Target, an acyltransferase from Bacillales (possibly a single domain of it): MGLSNLLMKLKLIRLKKRGLKIGENCKIYDAHIDYGHCFLIEIGNEVTITNSSILAHDASTKQSLGKTKVGRVVIGDRVFIGWGSTVLPNVKIGKDVIVAAGSIVNKDIPEGVIVAGVPAKIIGKTSDYIEKNKLLMNEVPVFSKPWDQKTENEMKEMYEKLENNIGFDE

Starting minibinder, 71 residues: SEYEEEYRKAFGETRGVLEEIMSTMEPKDVPRHDEILAALKEEAAEVEVPETKRTLEEMIAALEKKLAEVR

The target site is mostly helical. Its L3, L6, L7, L10 and I13 form a hydrophobic strip, bordered by the positively charged K9, K11, R14, K16 and K17, with Y35 on a nearby loop. The binder meets this surface with its first two helices.

All structures and binding effects here are computational predictions, with no experiment behind them. Each mutant is compared with its parent, the best design so far.

## Mutant 1

How do Y to E at position 3 and A to E at position 61 affect binding?

Result: Unfavourably; predicted binding suffers. In the parent, Y3 on helix 1 rests against target K16 and K17, while A61 on helix 3 makes no lasting contact. The mutant has no reliable bound pose, and this pair alone cannot show which mutation is responsible.

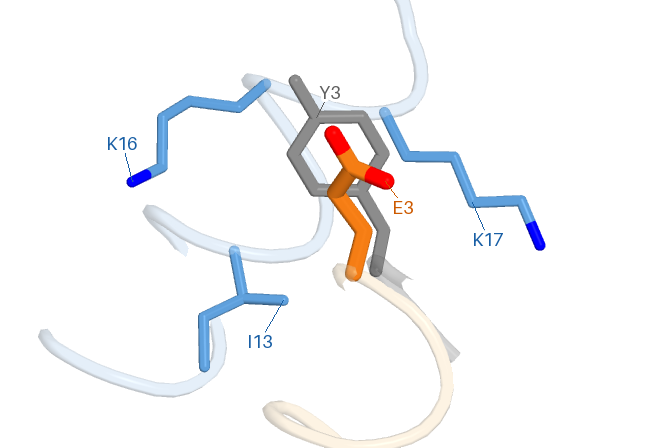
Y to E at position 3, with the old side chain gray, the new one orange, and target I13, K16 and K17 blue. The close-ups each come from a single predicted structure, whose polar contacts are dashed; the text counts only contacts that most of the models share.

## Mutant 2

Is Y to E at position 3, on its own, enhancing, neutral or detrimental?

Result: Detrimental to predicted affinity. Even without the change at position 61, the binder cannot be placed with confidence. Glutamate complements the charge of target K16 and K17, but a ring lying against their hydrocarbon stems appears to be worth more.

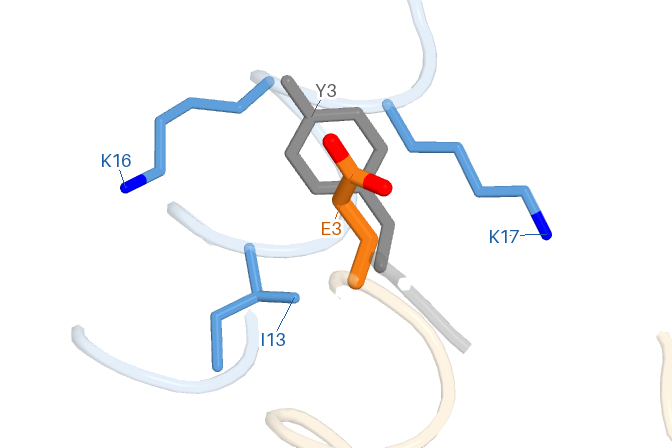
Y to E at position 3, beside target I13, K16 and K17.

## Mutant 3

With Y to I at position 7 and E to F at position 43, is binding poorer than the parent's?

Result: Yes, it is predicted to be poorer. The parent's Y7 contacts target L10, I13 and R14, and its E43, on helix 2, forms a salt bridge with that same arginine. The mutant's placement is uncertain. Losing either the broad ring or the charge pair could account for the decline.

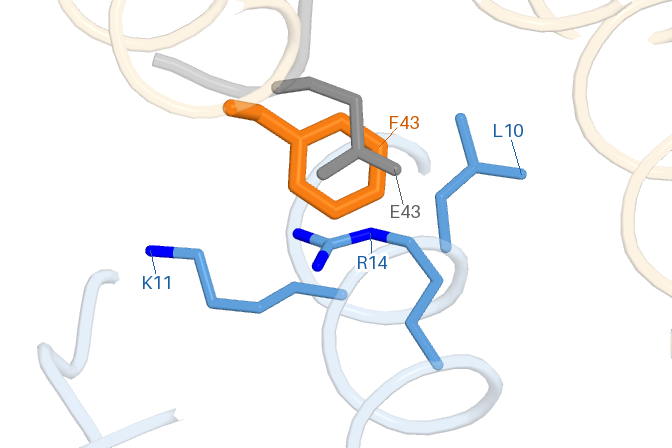
E to F at position 43, overlaid on the parent's pose, with target L10, K11 and R14.

## Mutant 4

Where does Y to V at position 3 stand relative to the parent?

Result: Behind it in predicted binding. No dependable pose emerges. Valine is hydrophobic, but probably too short to replace tyrosine against target K16 and K17, and it is less comfortable in a helix. As with glutamate, the ring seems to be missed.

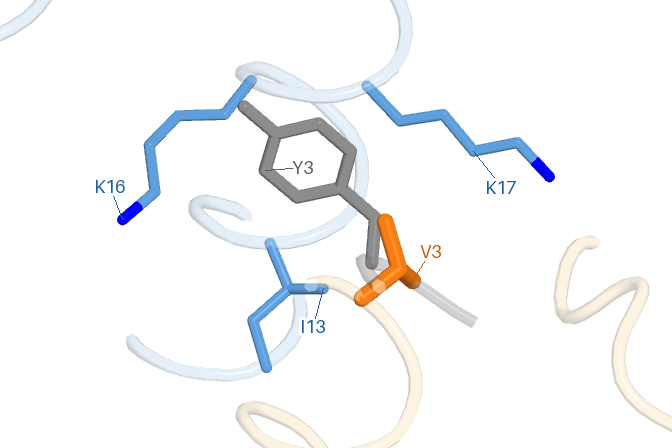
Y to V at position 3, near target I13, K16 and K17.

## Mutant 5

What do E to K at position 42 and E to D at position 43 do to binding?

Result: Binding is expected to suffer. The parent's E42 forms a salt bridge with target K11 and a hydrogen bond to target H32, while its E43 pairs with target R14. The new contacts are unresolved. Lysine may repel this positive patch, and aspartate may fall short of the arginine.

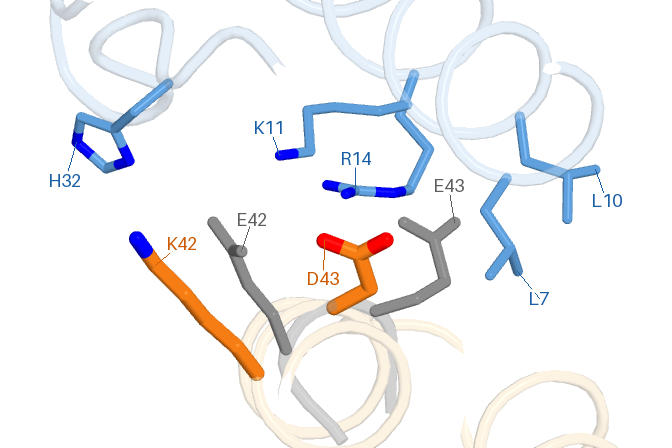
E to K at position 42 and E to D at position 43, overlaid on the parent's pose, with target L7, L10, K11, R14 and H32.

## Mutant 6

Does E to Y at position 4 enhance affinity, leave it alone or reduce it?

Result: It reduces computed affinity. The parent's E4 forms a salt bridge with target K17, and the mutant finds no convincing pose. Uncharged tyrosine cannot make that bridge, which suggests that this position needs its negative charge.

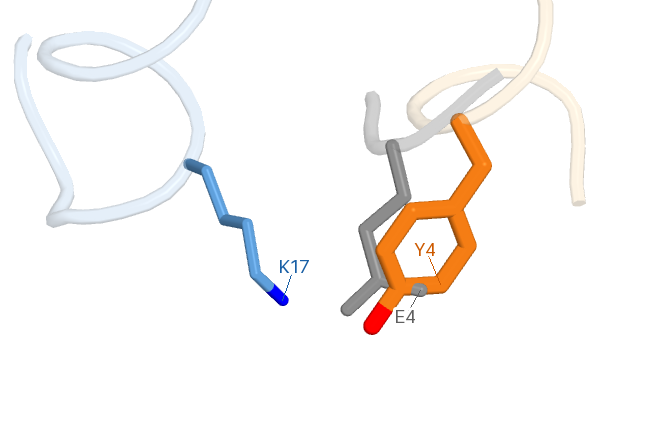
E to Y at position 4, next to target K17.

## Mutant 7

Is it true that E to V at position 6 with A to Y at position 10 weakens binding?

Result: Yes, according to the prediction. On the parent's helix 1, E6 lies against target I13 and A10 against target K9. The mutant cannot be positioned reliably. Tyrosine may crowd a spot suited to alanine, or valine may unsettle the helix.

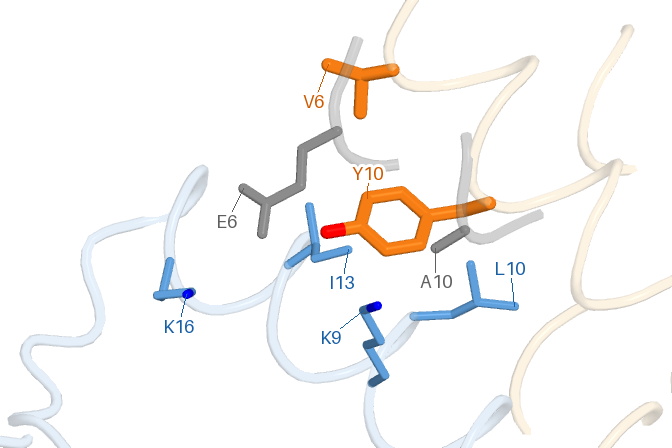
E to V at position 6 and A to Y at position 10, overlaid on the parent's pose, with target K9, L10, I13 and K16.

## Mutant 8

How does E to D at position 4 rank against the parent?

Result: Ahead in predicted binding, and it becomes the new parent. Binder D4 keeps the salt bridge with target K17, and binder E46 gains a contact with target Y35. Unlike tyrosine, aspartate preserves the charge, and its shorter side chain may let the binder sit a little differently.

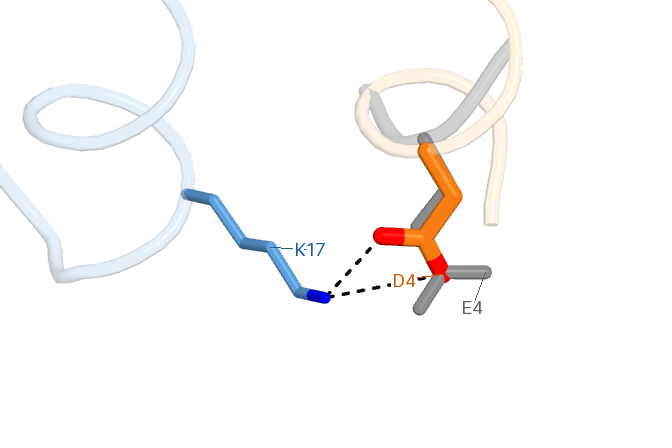
E to D at position 4, next to target K17.

## Mutant 9

How does binding respond to T to I at position 14 and E to W at position 43?

Result: Predicted binding suffers badly. The parent's T14 sits among target L6, L7 and L10, and its E43 both touches and pairs with target R14. No trustworthy pose remains. Isoleucine could overfill a snug site, and tryptophan removes a salt bridge while adding bulk, but their effects cannot be separated.

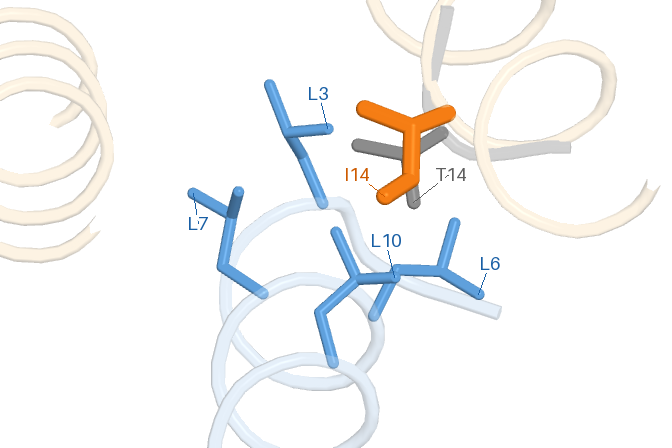
T to I at position 14, overlaid on the parent's pose, with target L3, L6, L7 and L10.

## Mutant 10

Are I to Q at position 21 and E to L at position 46 together enhancing, neutral or detrimental?

Result: Strongly enhancing in the prediction, and both are carried forward. Binder Q21 touches target L3, as isoleucine does. Binder L46 trades the salt bridge with target R14 for packing against it, and still contacts target Y35. Elsewhere, binder I36 gains target L7, while binder Y7 loses target R14 and binder E42 loses its hydrogen bond to target H32.

Leucine plausibly suits the surface formed by the arginine's stem and the tyrosine ring, though neither mutation is tested alone.

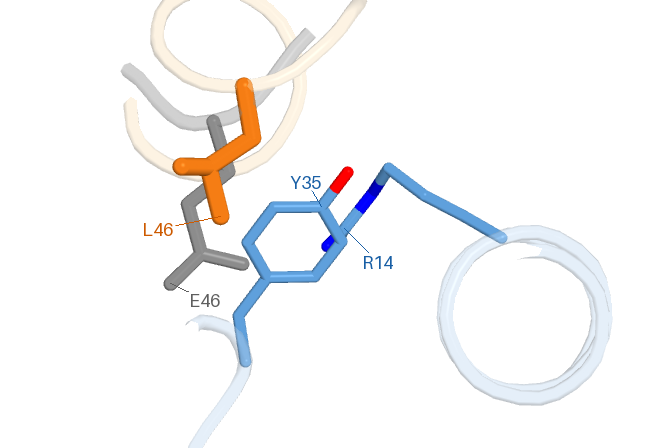
E to L at position 46, with target R14 and Y35.

## Mutant 11

Is it true that F to L at position 11 with E to K at position 35 weakens binding?

Result: No, modelled binding is stronger, and this mutant becomes the parent. Binder L11 retains phenylalanine's contact with target L10, and position 35 on helix 2 has no consistent target contact before or after. Binder T14 loses its contact with target L7. These contacts do not explain the gain.

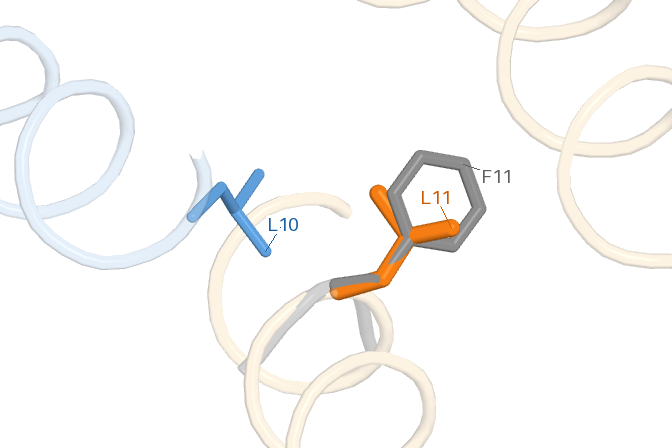
F to L at position 11, beside target L10.

## Mutant 12

Where do V to L at position 17 and E to M at position 43 leave the binder?

Result: Behind the parent in predicted binding. Binder L17 keeps target L3 and L6 and also reaches target G2. Binder M43 lies against target L7 and L10, giving up glutamate's contact with target K11 and salt bridge with target R14.

The binder's Y7 and A10 gain contacts with target R14 and L10, but its E13, L40 and L46 lose target L6, L7 and Y35, respectively. The new packing may not repay these losses.

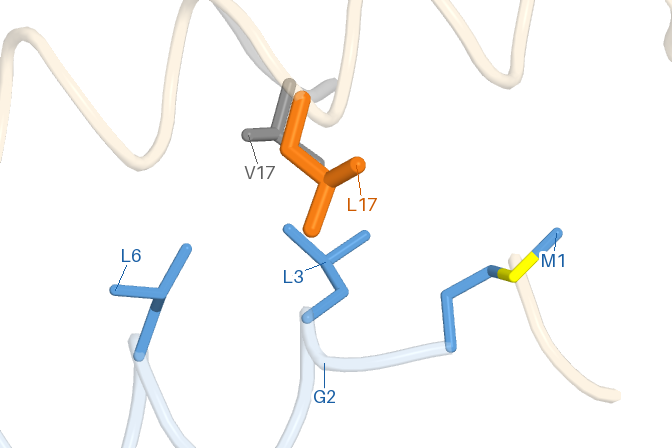
V to L at position 17, with target M1, G2, L3 and L6.

## Mutant 13

What is the effect of Y to F at position 7?

Result: Neutral; predicted binding is essentially unaltered, and the parent stays. Either ring contacts target L10 and I13, so the hydroxyl seems dispensable. Binder A39 gains a contact with target L7 and binder E42 a salt bridge with target R14, without clear benefit.

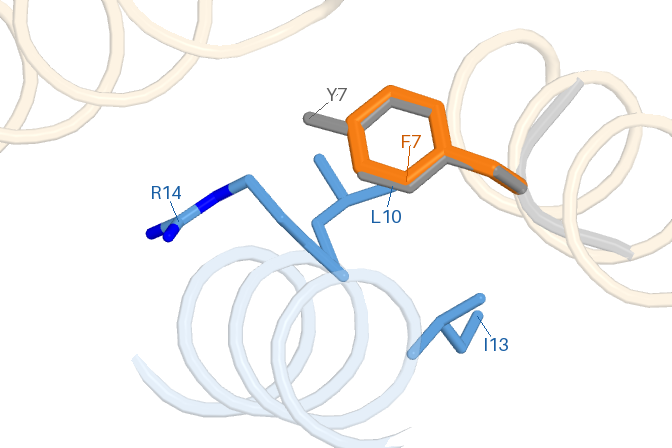
Y to F at position 7, with target L10, I13 and R14.

## Mutant 14

Are H to V at position 33 and I to W at position 36 enhancing, neutral or detrimental?

Result: Neutral for computed affinity, and neither is kept. On helix 2, V33 loses histidine's glancing contact with target L3, while W36 covers target L3 and L7, as isoleucine does. Binder A39 gains target L7 and binder E42 pairs with target K11 and R14, but binder Q21 loses target L3. Position 36 apparently has room for a larger hydrophobic group.

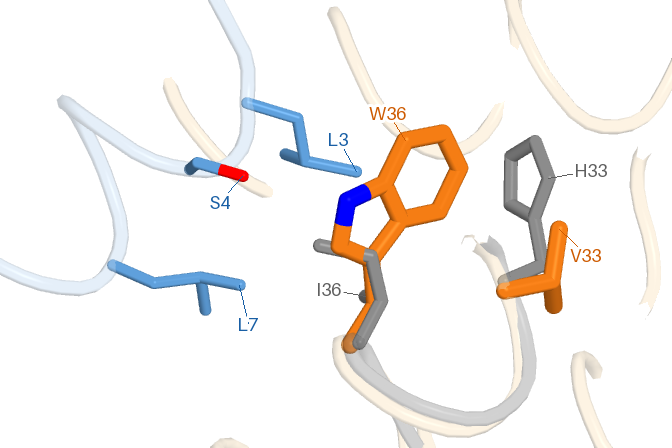
H to V at position 33 and I to W at position 36, with target L3, S4 and L7.

## Mutant 15

With H to F at position 33 and V to A at position 47, is binding poorer than the parent's?

Result: No, predicted binding is comparable, and the parent is retained. Binder F33 only grazes target L3, like histidine, and A47, in a binder loop, loses valine's faint contact with target R14. Both positions seem peripheral. Binder A39 gains target L7, and binder E42 and E48 form salt bridges with target R14 and K17, to little net effect.

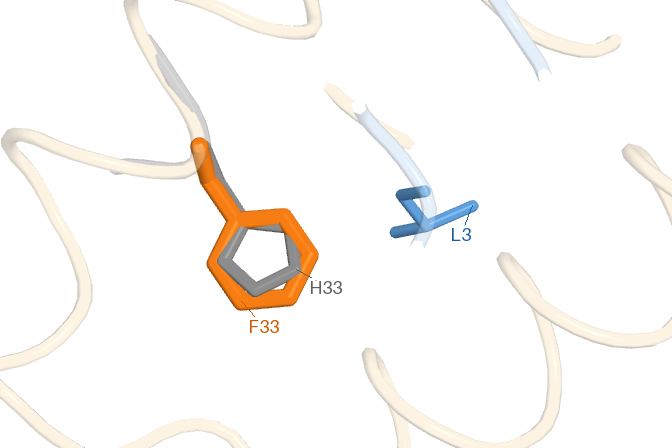
H to F at position 33, near target L3.

## What does this target want from a binder?

The overall best design is mutant 11: SEYDEEYRKALGETRGVLEEQMSTMEPKDVPRHDKILAALKEEAALVEVPETKRTLEEMIAALEKKLAEVR

It carries D4, L11, Q21, K35 and L46, has a confidently modelled interface, and is predicted to bind far better than the start.

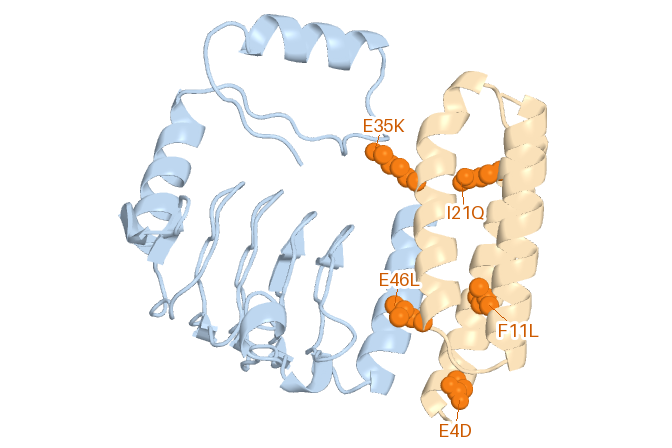
The final complex, with the target pale blue, the binder pale orange and side chains that differ from the start as orange spheres.

The predictions favour close, largely nonpolar coverage of the target's hydrophobic strip, supplied by binder Y7, L11, T14, V17 and L18 on helix 1 and I36 and L40 on helix 2. Phenylalanine serves about as well at position 7.

Along the charged border, they favour tyrosine at position 3 against target I13, K16 and K17, aspartate at position 4 paired with target K17, and glutamate at position 43 paired with target R14. Leucine at position 46, against target R14 and Y35, is favoured in combination with binder Q21, as binder L11 is with K35.

They argue against glutamate or valine at position 3 and tyrosine at position 4. Replacing binder E43 or enlarging binder A10, T14 or V17 also looks risky, although that evidence comes only from paired mutations. Extra salt bridges do not necessarily improve predicted binding.